Engineer: A loop proline sits amid helices and strands at this site on the target, a ribosomal L7Ae/L30e/S12e/Gadd45 domain-containing protein from a Tissierellia bacterium.

The target sequence is MNSGEVWKTKVLSLLGFAAKSGNLVTGSFAVDRALKEGSIDLLLFSEETSKKTIASFLHQRDLPSAVLTDSATMSKLTGVSNRHVFAVKRGKLAEAMIKEISRR

The starting nanobody, numbered sequentially, is QVQLVESGGGLVQPRGSLRLSCAASGFTILVFRTSWYRQAPGKEREMVSTISPLLGRTNYSDSVKGRFTISRDNAKNTVYLHMNSLKPEDTAVYYCNAKMVRSTPWGQGTQVTVSS

This is the structural model for those sequences.
């Protein structure tokens, strides 16, 4: 009954771990700066993120990406409020998240 | 297991049209950038068109812009290349790939031949 959401539950748990372990960059300005440094493996957006904003971050980039859930839920998991754009640093958490997202 | 399989190639006359398909399995095309490349005899493989993850933003090489259209069907997990106004210069083996974090899987290719 809930099999279609198993990947989302796993990814949201990993998002929380990424935030606690310093592997998550949050907010449009910080994510843009981190992308220029080249150590980001995954882009994540809230459901409220505009198509224009998503397009601006994905333009000419070969990064996997996903829209996860509403901003309120993402805020609870990451401990930051009013953020819509997130980036996961290169590492095992990013790898695990990408595998779950790609299998949905 | 990740796999990409191209189909739809063939022999066509100039100004003709073809639709190529790239069926993906083992991953969803929504998450990774998917691209078409081609390689003509004696030339290096070159990008033809690409479609971004999520929003499906498209880009084209100058040589095909206005004649080719990349699209996708997320339900079938398939990317298409609609080729119109074909020229002998479009003769090549066409490949699709996906840009994953640690790999770039490719299909085996499909031959497109435009008679001169």
């Amino acid at each position: 009954m809930n099999s279609g959401e198993v990947w989302k539950t796993k990814v949201l748990s990993l998002l929380g771990f990424a935030a606690k372990s310093g592997n998550l960059v949050t907010g449009s300005f910080a994510v843009d700066r981190a992308l220029k440094e080249g150590s980001i493996d995954l882009l994540l957006f809230s459901e409220e993120t505009s198509k224009k904003t998503i397009a601006s971050f994905l333009h000419q980039r070969d990064l996997p990406s996903a829209v996860l859930t509403d901003s309120a839920t993402m805020s609870k998991l990451t401990g930051v409020s009013n953020r819509h754009v997130f980036a996961v640093k290169r590492g095992k958490l990013a790898e695990a998240m990408i595998k779950e997202i790609s299998r949905r | 297991q990740v796999q990409l399989v191209e189909s739809g190639g063939g022999l066509v006359q100039p100004r003709g049209s073809l639709r190529l398909s790239c069926a993906a399995s083992g991953f969803t095309i929504l998450v990774f950038r998917t691209s078409w490349y081609r390689q003509a005899p004696g030339k290096e493989r070159e990008m033809v068109s690409t479609i971004s993850p999520l929003l499906g933003r498209t880009n084209y090489s100058d040589s095909v812009k206005g004649r080719f259209t990349i699209s996708r069907d997320n339900a079938k997990n398939t990317v298409y290349l609609h080729m119109n106004s074909l020229k002998p210069e479009d003769t090549a083996v066409y490949y699709c790939n996906a840009k994953m974090v640690r790999s770039t899987p490719w299909g085996q290719g499909t031959q497109v031949t435009v008679s001169s």

Analyst: That proline is target P64, touched by nanobody CDR1 and CDR3. All structures and binding changes here are computed, with no measurement to confirm them. Each candidate is compared with the reference, the best design so far.

Engineer: What about nanobody changes F32T and L55E? F32 in CDR1 rests against target P64, I98 and S102, and L55 in CDR2 against K51, I54 and A55.

Analyst: Predicted binding is greatly reduced, with no reliable pose. Both replace hydrophobic side chains with polar ones, so either could be responsible.

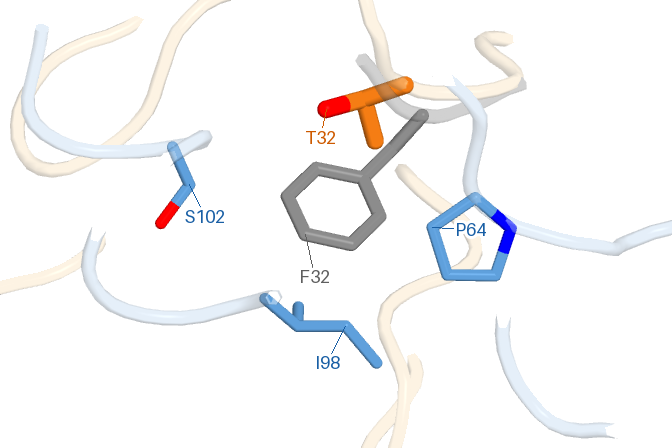
F32T is overlaid on the earlier pose near P64, I98 and S102, with the old side chain gray, the new one orange and target residues blue. Dashes in these pictures mark polar contacts in a single prediction; the text counts only contacts that most of the models share.

Engineer: And F32Y alone, at that same patch?

Analyst: It is predicted to bind worse, and its placement is uncertain. The added hydroxyl may lack room or a partner in these largely nonpolar surroundings.

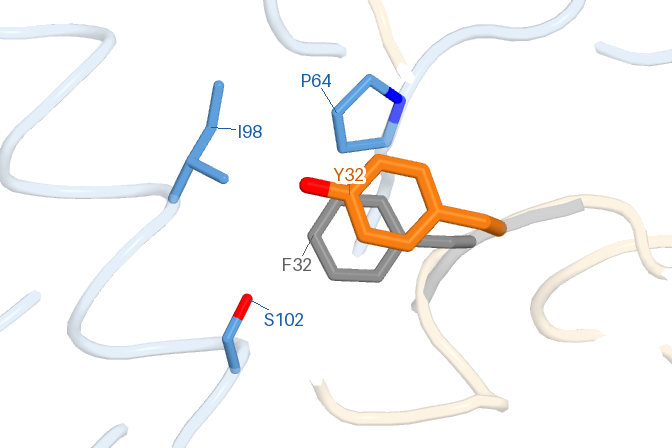
F32Y is shown with target P64, I98 and S102.

Engineer: How about F32W with R33Y? R33 in CDR1 forms a salt bridge with target D62.

Analyst: This candidate badly underperforms in silico and has no dependable pose. Tryptophan may be too bulky, and tyrosine cannot keep the charge pairing, but their effects are inseparable.

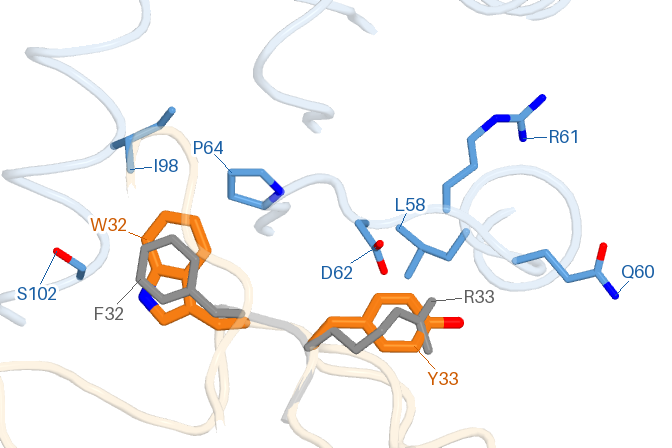
F32W and R33Y are overlaid on the earlier pose near target D62, P64 and I98.

Engineer: Next come V31I and L54N. V31 in CDR1 touches target P64 and I101, while L54 in CDR2 meets F45, L58, A66 and V67.

Analyst: Predicted binding is essentially unchanged, so the reference stays. I31 keeps valine's contacts. N54 retains L58 and hydrogen bonds to S65 and the L63 backbone, perhaps offsetting the lost packing.

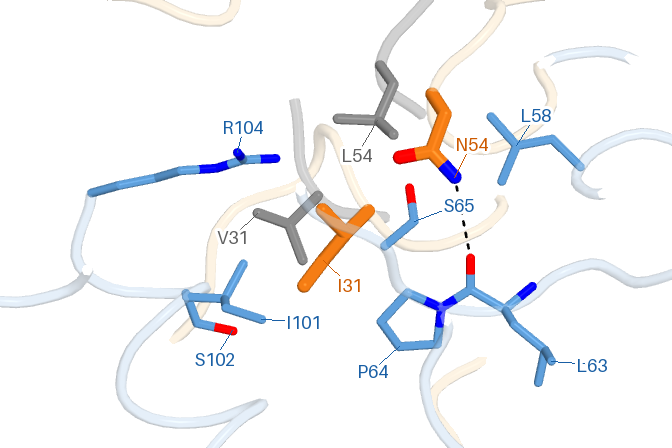
L54N and V31I appear with target L58, L63, S65 and I101.

Engineer: What of R33P with K99R? Both old residues contact target D62, R33 through its salt bridge and K99, in CDR3, through packing.

Analyst: The predicted effect is positive, and this becomes the reference. P33 lies against D62, L63 and P64, while R99 only grazes P64. Nanobody V31 gains a backbone hydrogen bond with target S65, and nanobody S52 a hydrogen bond to D62. Proline may shape CDR1 for a closer fit, though neither change is tested alone.

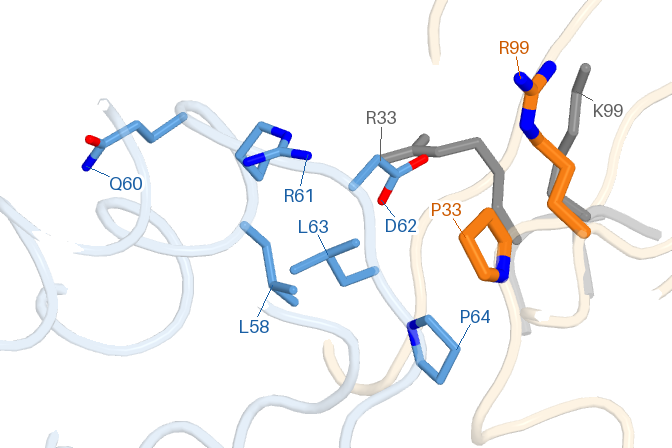
R33P and K99R are shown near target D62, L63 and P64.

Engineer: And S52N, at the CDR2 serine now bonded to target D62?

Analyst: It is predicted to bind much worse, without a trustworthy pose. Asparagine can also hydrogen bond, so its extra size may be the problem.

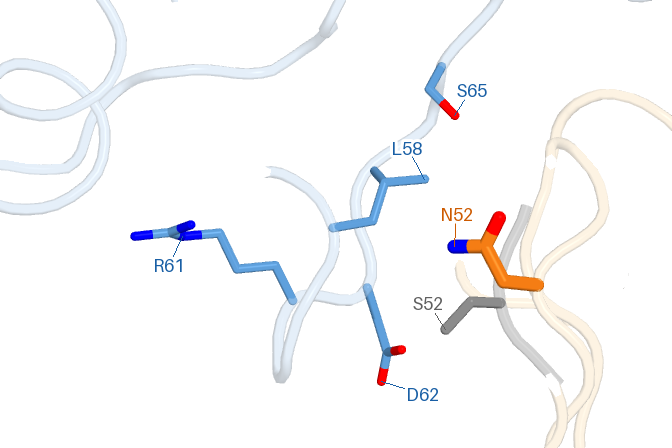
S52N appears with target L58, R61, D62 and S65.

Engineer: What does V31E do? The valine touches target I101 and pairs its backbone with S65.

Analyst: Predicted binding falls sharply, and no clear pose emerges. Isoleucine is tolerated here in the earlier pair, so burying a charge beside I101 is the likely cost.

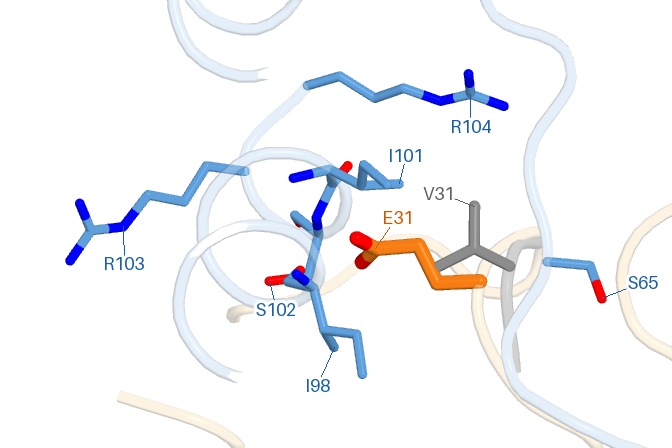
V31E is overlaid on the earlier pose near target S65, I98 and I101.

Engineer: Consider T28Q with P53L. T28 in CDR1 contacts target S102 and R104, with a backbone hydrogen bond to S102. P53 in CDR2 only brushes L58, D62, L63 and S65.

Analyst: The predicted effect is strongly negative, with the pose unresolved. Longer side chains may crowd the interface, or losing proline may loosen CDR2.

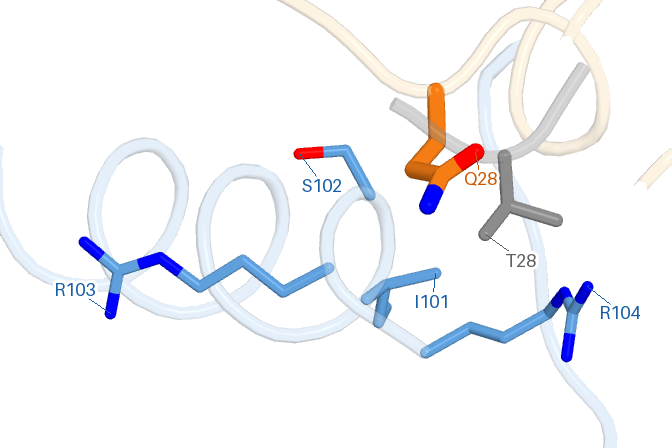
T28Q is shown beside target I101, S102, R103 and R104.

Engineer: And R102A? This CDR3 arginine forms salt bridges with target D41 and E95, but also sits against the positive R90.

Analyst: It underperforms in silico. Alanine makes no lasting target contact, suggesting that arginine's attraction to the acidic pair outweighs any repulsion from R90.

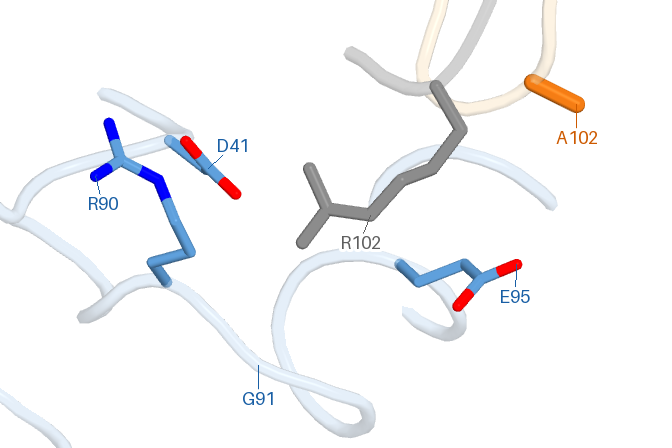
R102A appears with target D41, R90 and E95.

Engineer: How do P33Y and L55W fare? P33 covers target D62, L63 and P64, and L55 rests on the helix at K51, I54 and A55.

Analyst: Together they are predicted to bind far worse, with no credible pose. Either large ring might obstruct a close fit.

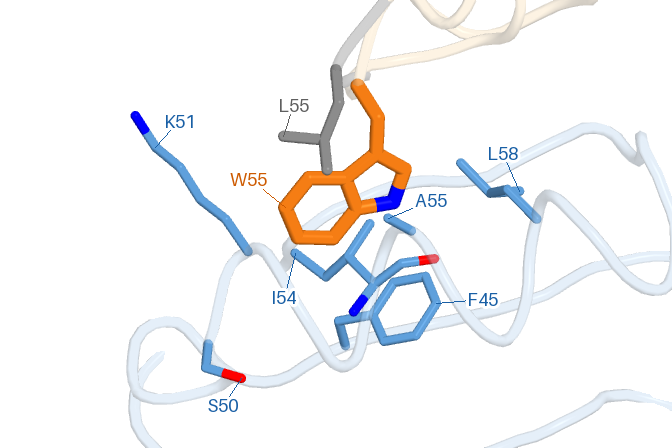
L55W is overlaid on the earlier pose near target K51, I54 and A55.

Engineer: What about P53T with V101Y? P53 has only its light contacts, and V101 in CDR3 touches target D41 and P64.

Analyst: Predicted binding is heavily reduced, and the placement is unclear. Both candidates that replace P53 do poorly, hinting at a role in loop shape, but each carries another change.

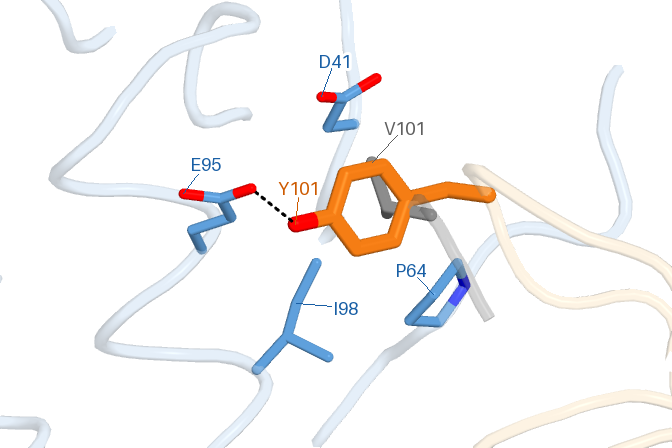
V101Y is shown with target D41, P64, E95 and I98.

Engineer: Suppose P33R and V101R replace the proline against target D62, L63 and P64 and the valine against D41 and P64?

Analyst: The predicted effect is negative and large. R33 forms a salt bridge with D62, and R101 forms one with D41 while touching P64 and I98. However, nanobody F32 loses P64 and I98, and V31 loses its backbone bond to S65. The charge pairs apparently cannot make up for a poorly seated CDR1.

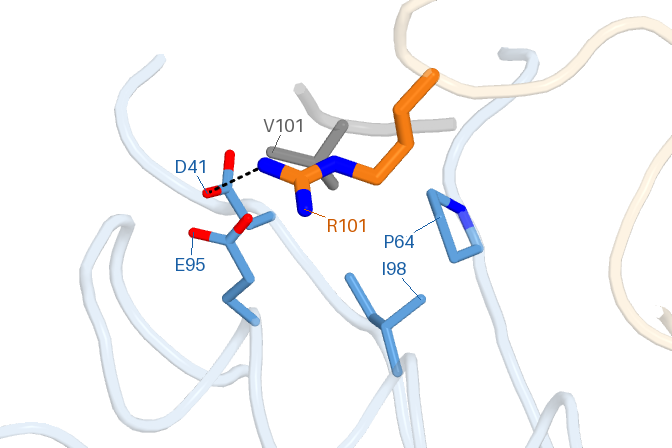
V101R appears with target D41, P64, E95 and I98.

Engineer: And S52G with L54W? S52 bonds to target D62, and L54 now meets F45, I54, L58, S65 and A66.

Analyst: This pair underperforms severely in silico and yields no convincing pose. Glycine may make CDR2 too flexible, or tryptophan may overfill a space that accommodates leucine or asparagine.

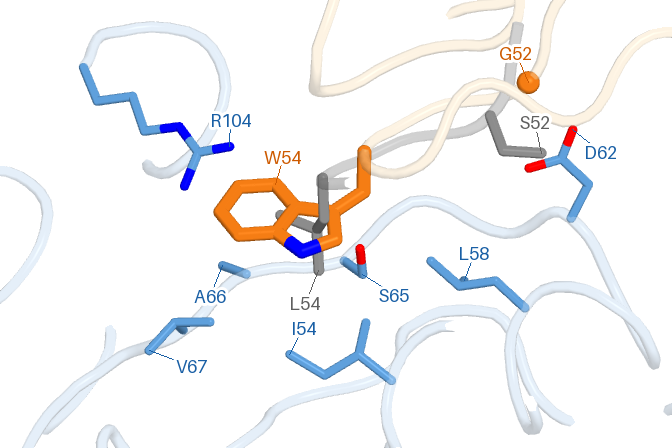
L54W and S52G are shown near target I54, L58, D62 and A66.

Engineer: What happens with V101T alone, where valine touches target D41 and P64?

Analyst: Predicted binding is about the same, and the reference stands. The similarly sized threonine just skims E95 and I98. Nanobody R102 also loses its E95 salt bridge, so that particular pairing seems dispensable.

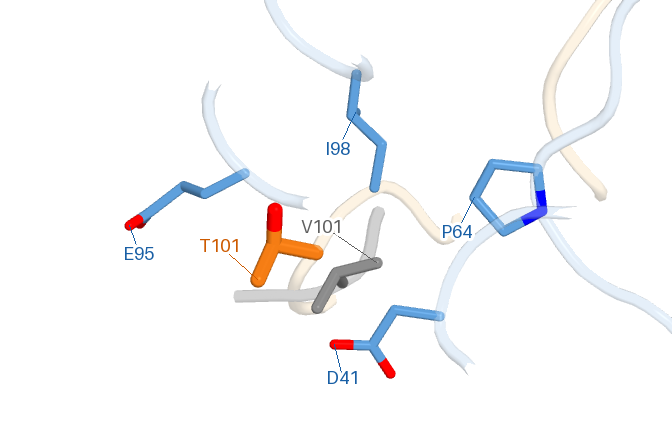
V101T appears with target D41, P64, E95 and I98.

Engineer: How about R57Y? This CDR2 arginine leans on target H59 and hydrogen bonds to it.

Analyst: The candidate is predicted to bind worse. Y57 touches only A55, while nanobody S52 loses its D62 bond and L54 loses target I54. The rigid ring may fit this helix face poorly.

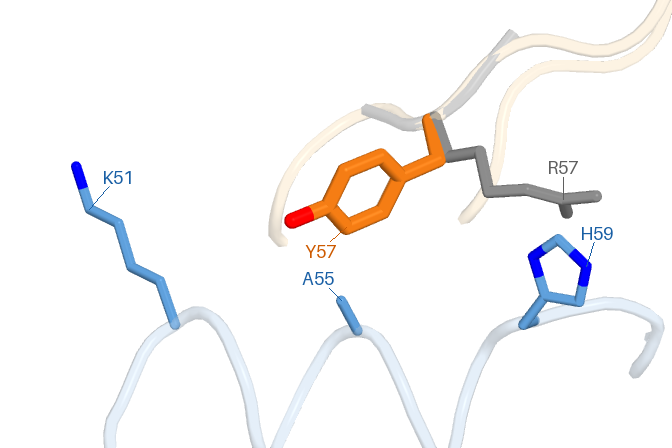
R57Y is shown with target K51, A55 and H59.

Engineer: And R57I, replacing that same H59 partner?

Analyst: It outperforms the reference in silico and takes its place. I57 nestles against A55, L58 and H59, so a branched aliphatic side chain seems to suit this helix. The S52 bond to D62 disappears here too, so that loss alone hardly explains the tyrosine result. Nanobody T28 also loses its backbone bond to S102.

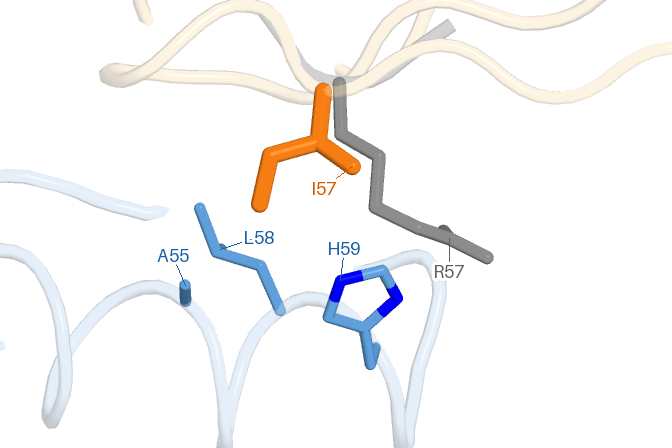
R57I appears with target A55, L58 and H59.

Engineer: What about I29L, at a CDR1 position with no consistent target contact?

Analyst: Predicted binding is improved, and the change is kept. Leucine makes no lasting contact either, but T28 regains its backbone bond to target S102. The benefit may come indirectly through loop shape.

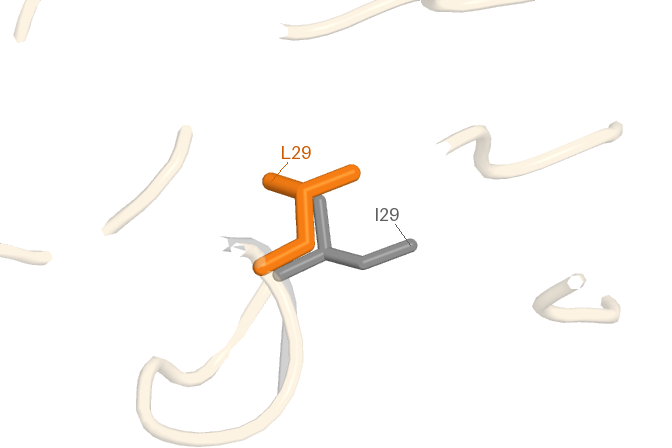
I29L is shown with no target residue close enough to draw.

Engineer: And L30E next door, where leucine also has no steady target partner?

Analyst: It is predicted to bind better and becomes the reference. E30 forms a salt bridge with target R104, and T28 adds another hydrogen bond to the S102 backbone. Glutamate probably helps by giving an idle position a complementary charge.

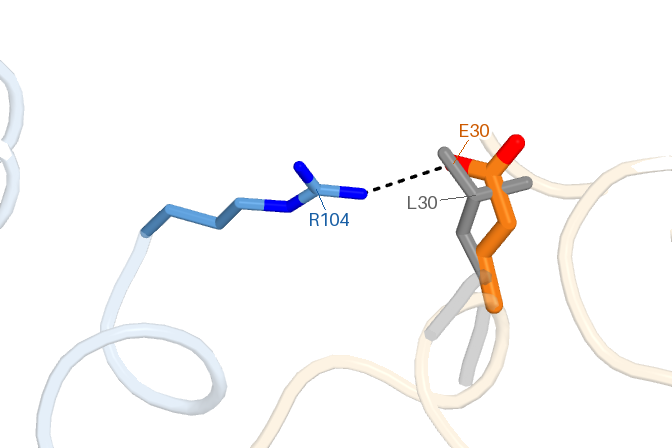
L30E appears with target R104.

Engineer: Which design is best overall?

Analyst: The one carrying I29L, L30E, R33P, R57I and K99R. It is predicted to bind far better than the start, with a confidently modelled interface.

Its sequence is QVQLVESGGGLVQPRGSLRLSCAASGFTLEVFPTSWYRQAPGKEREMVSTISPLLGITNYSDSVKGRFTISRDNAKNTVYLHMNSLKPEDTAVYYCNARMVRSTPWGQGTQVTVSS

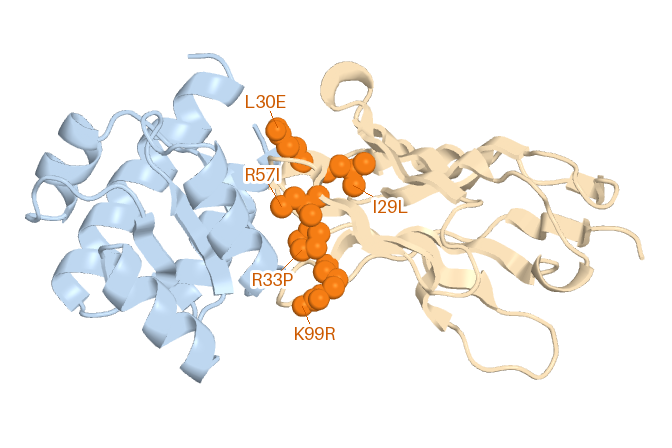
The final complex shows the target in pale blue, the nanobody in pale orange and side chains differing from the start as orange spheres.

Engineer: So what does this target want from a binder?

Analyst: The predictions favor a snug, largely hydrophobic center. In CDR1, that means F32 against target P64, I98 and S102, a small aliphatic residue at 31 beside I101, and probably proline at 33, with backbone hydrogen bonds to target S65 and S102. Leucine at 29 seems to support that loop. In CDR2, L54 covers target F45, A66 and V67, while L55 and I57 lie along the helix around A55 and L58.

Charges are favored at the rim: nanobody E30 facing target R104, and nanobody R102 facing the acidic D41 and E95. The predictions argue against a negative charge at nanobody position 31, tyrosine at 32 or 57, asparagine at 52, and salt bridges gained at the expense of CDR1 packing. Larger side chains at 33, 54, 55 and 101 and replacing P53 also look risky, though that evidence comes only from paired changes.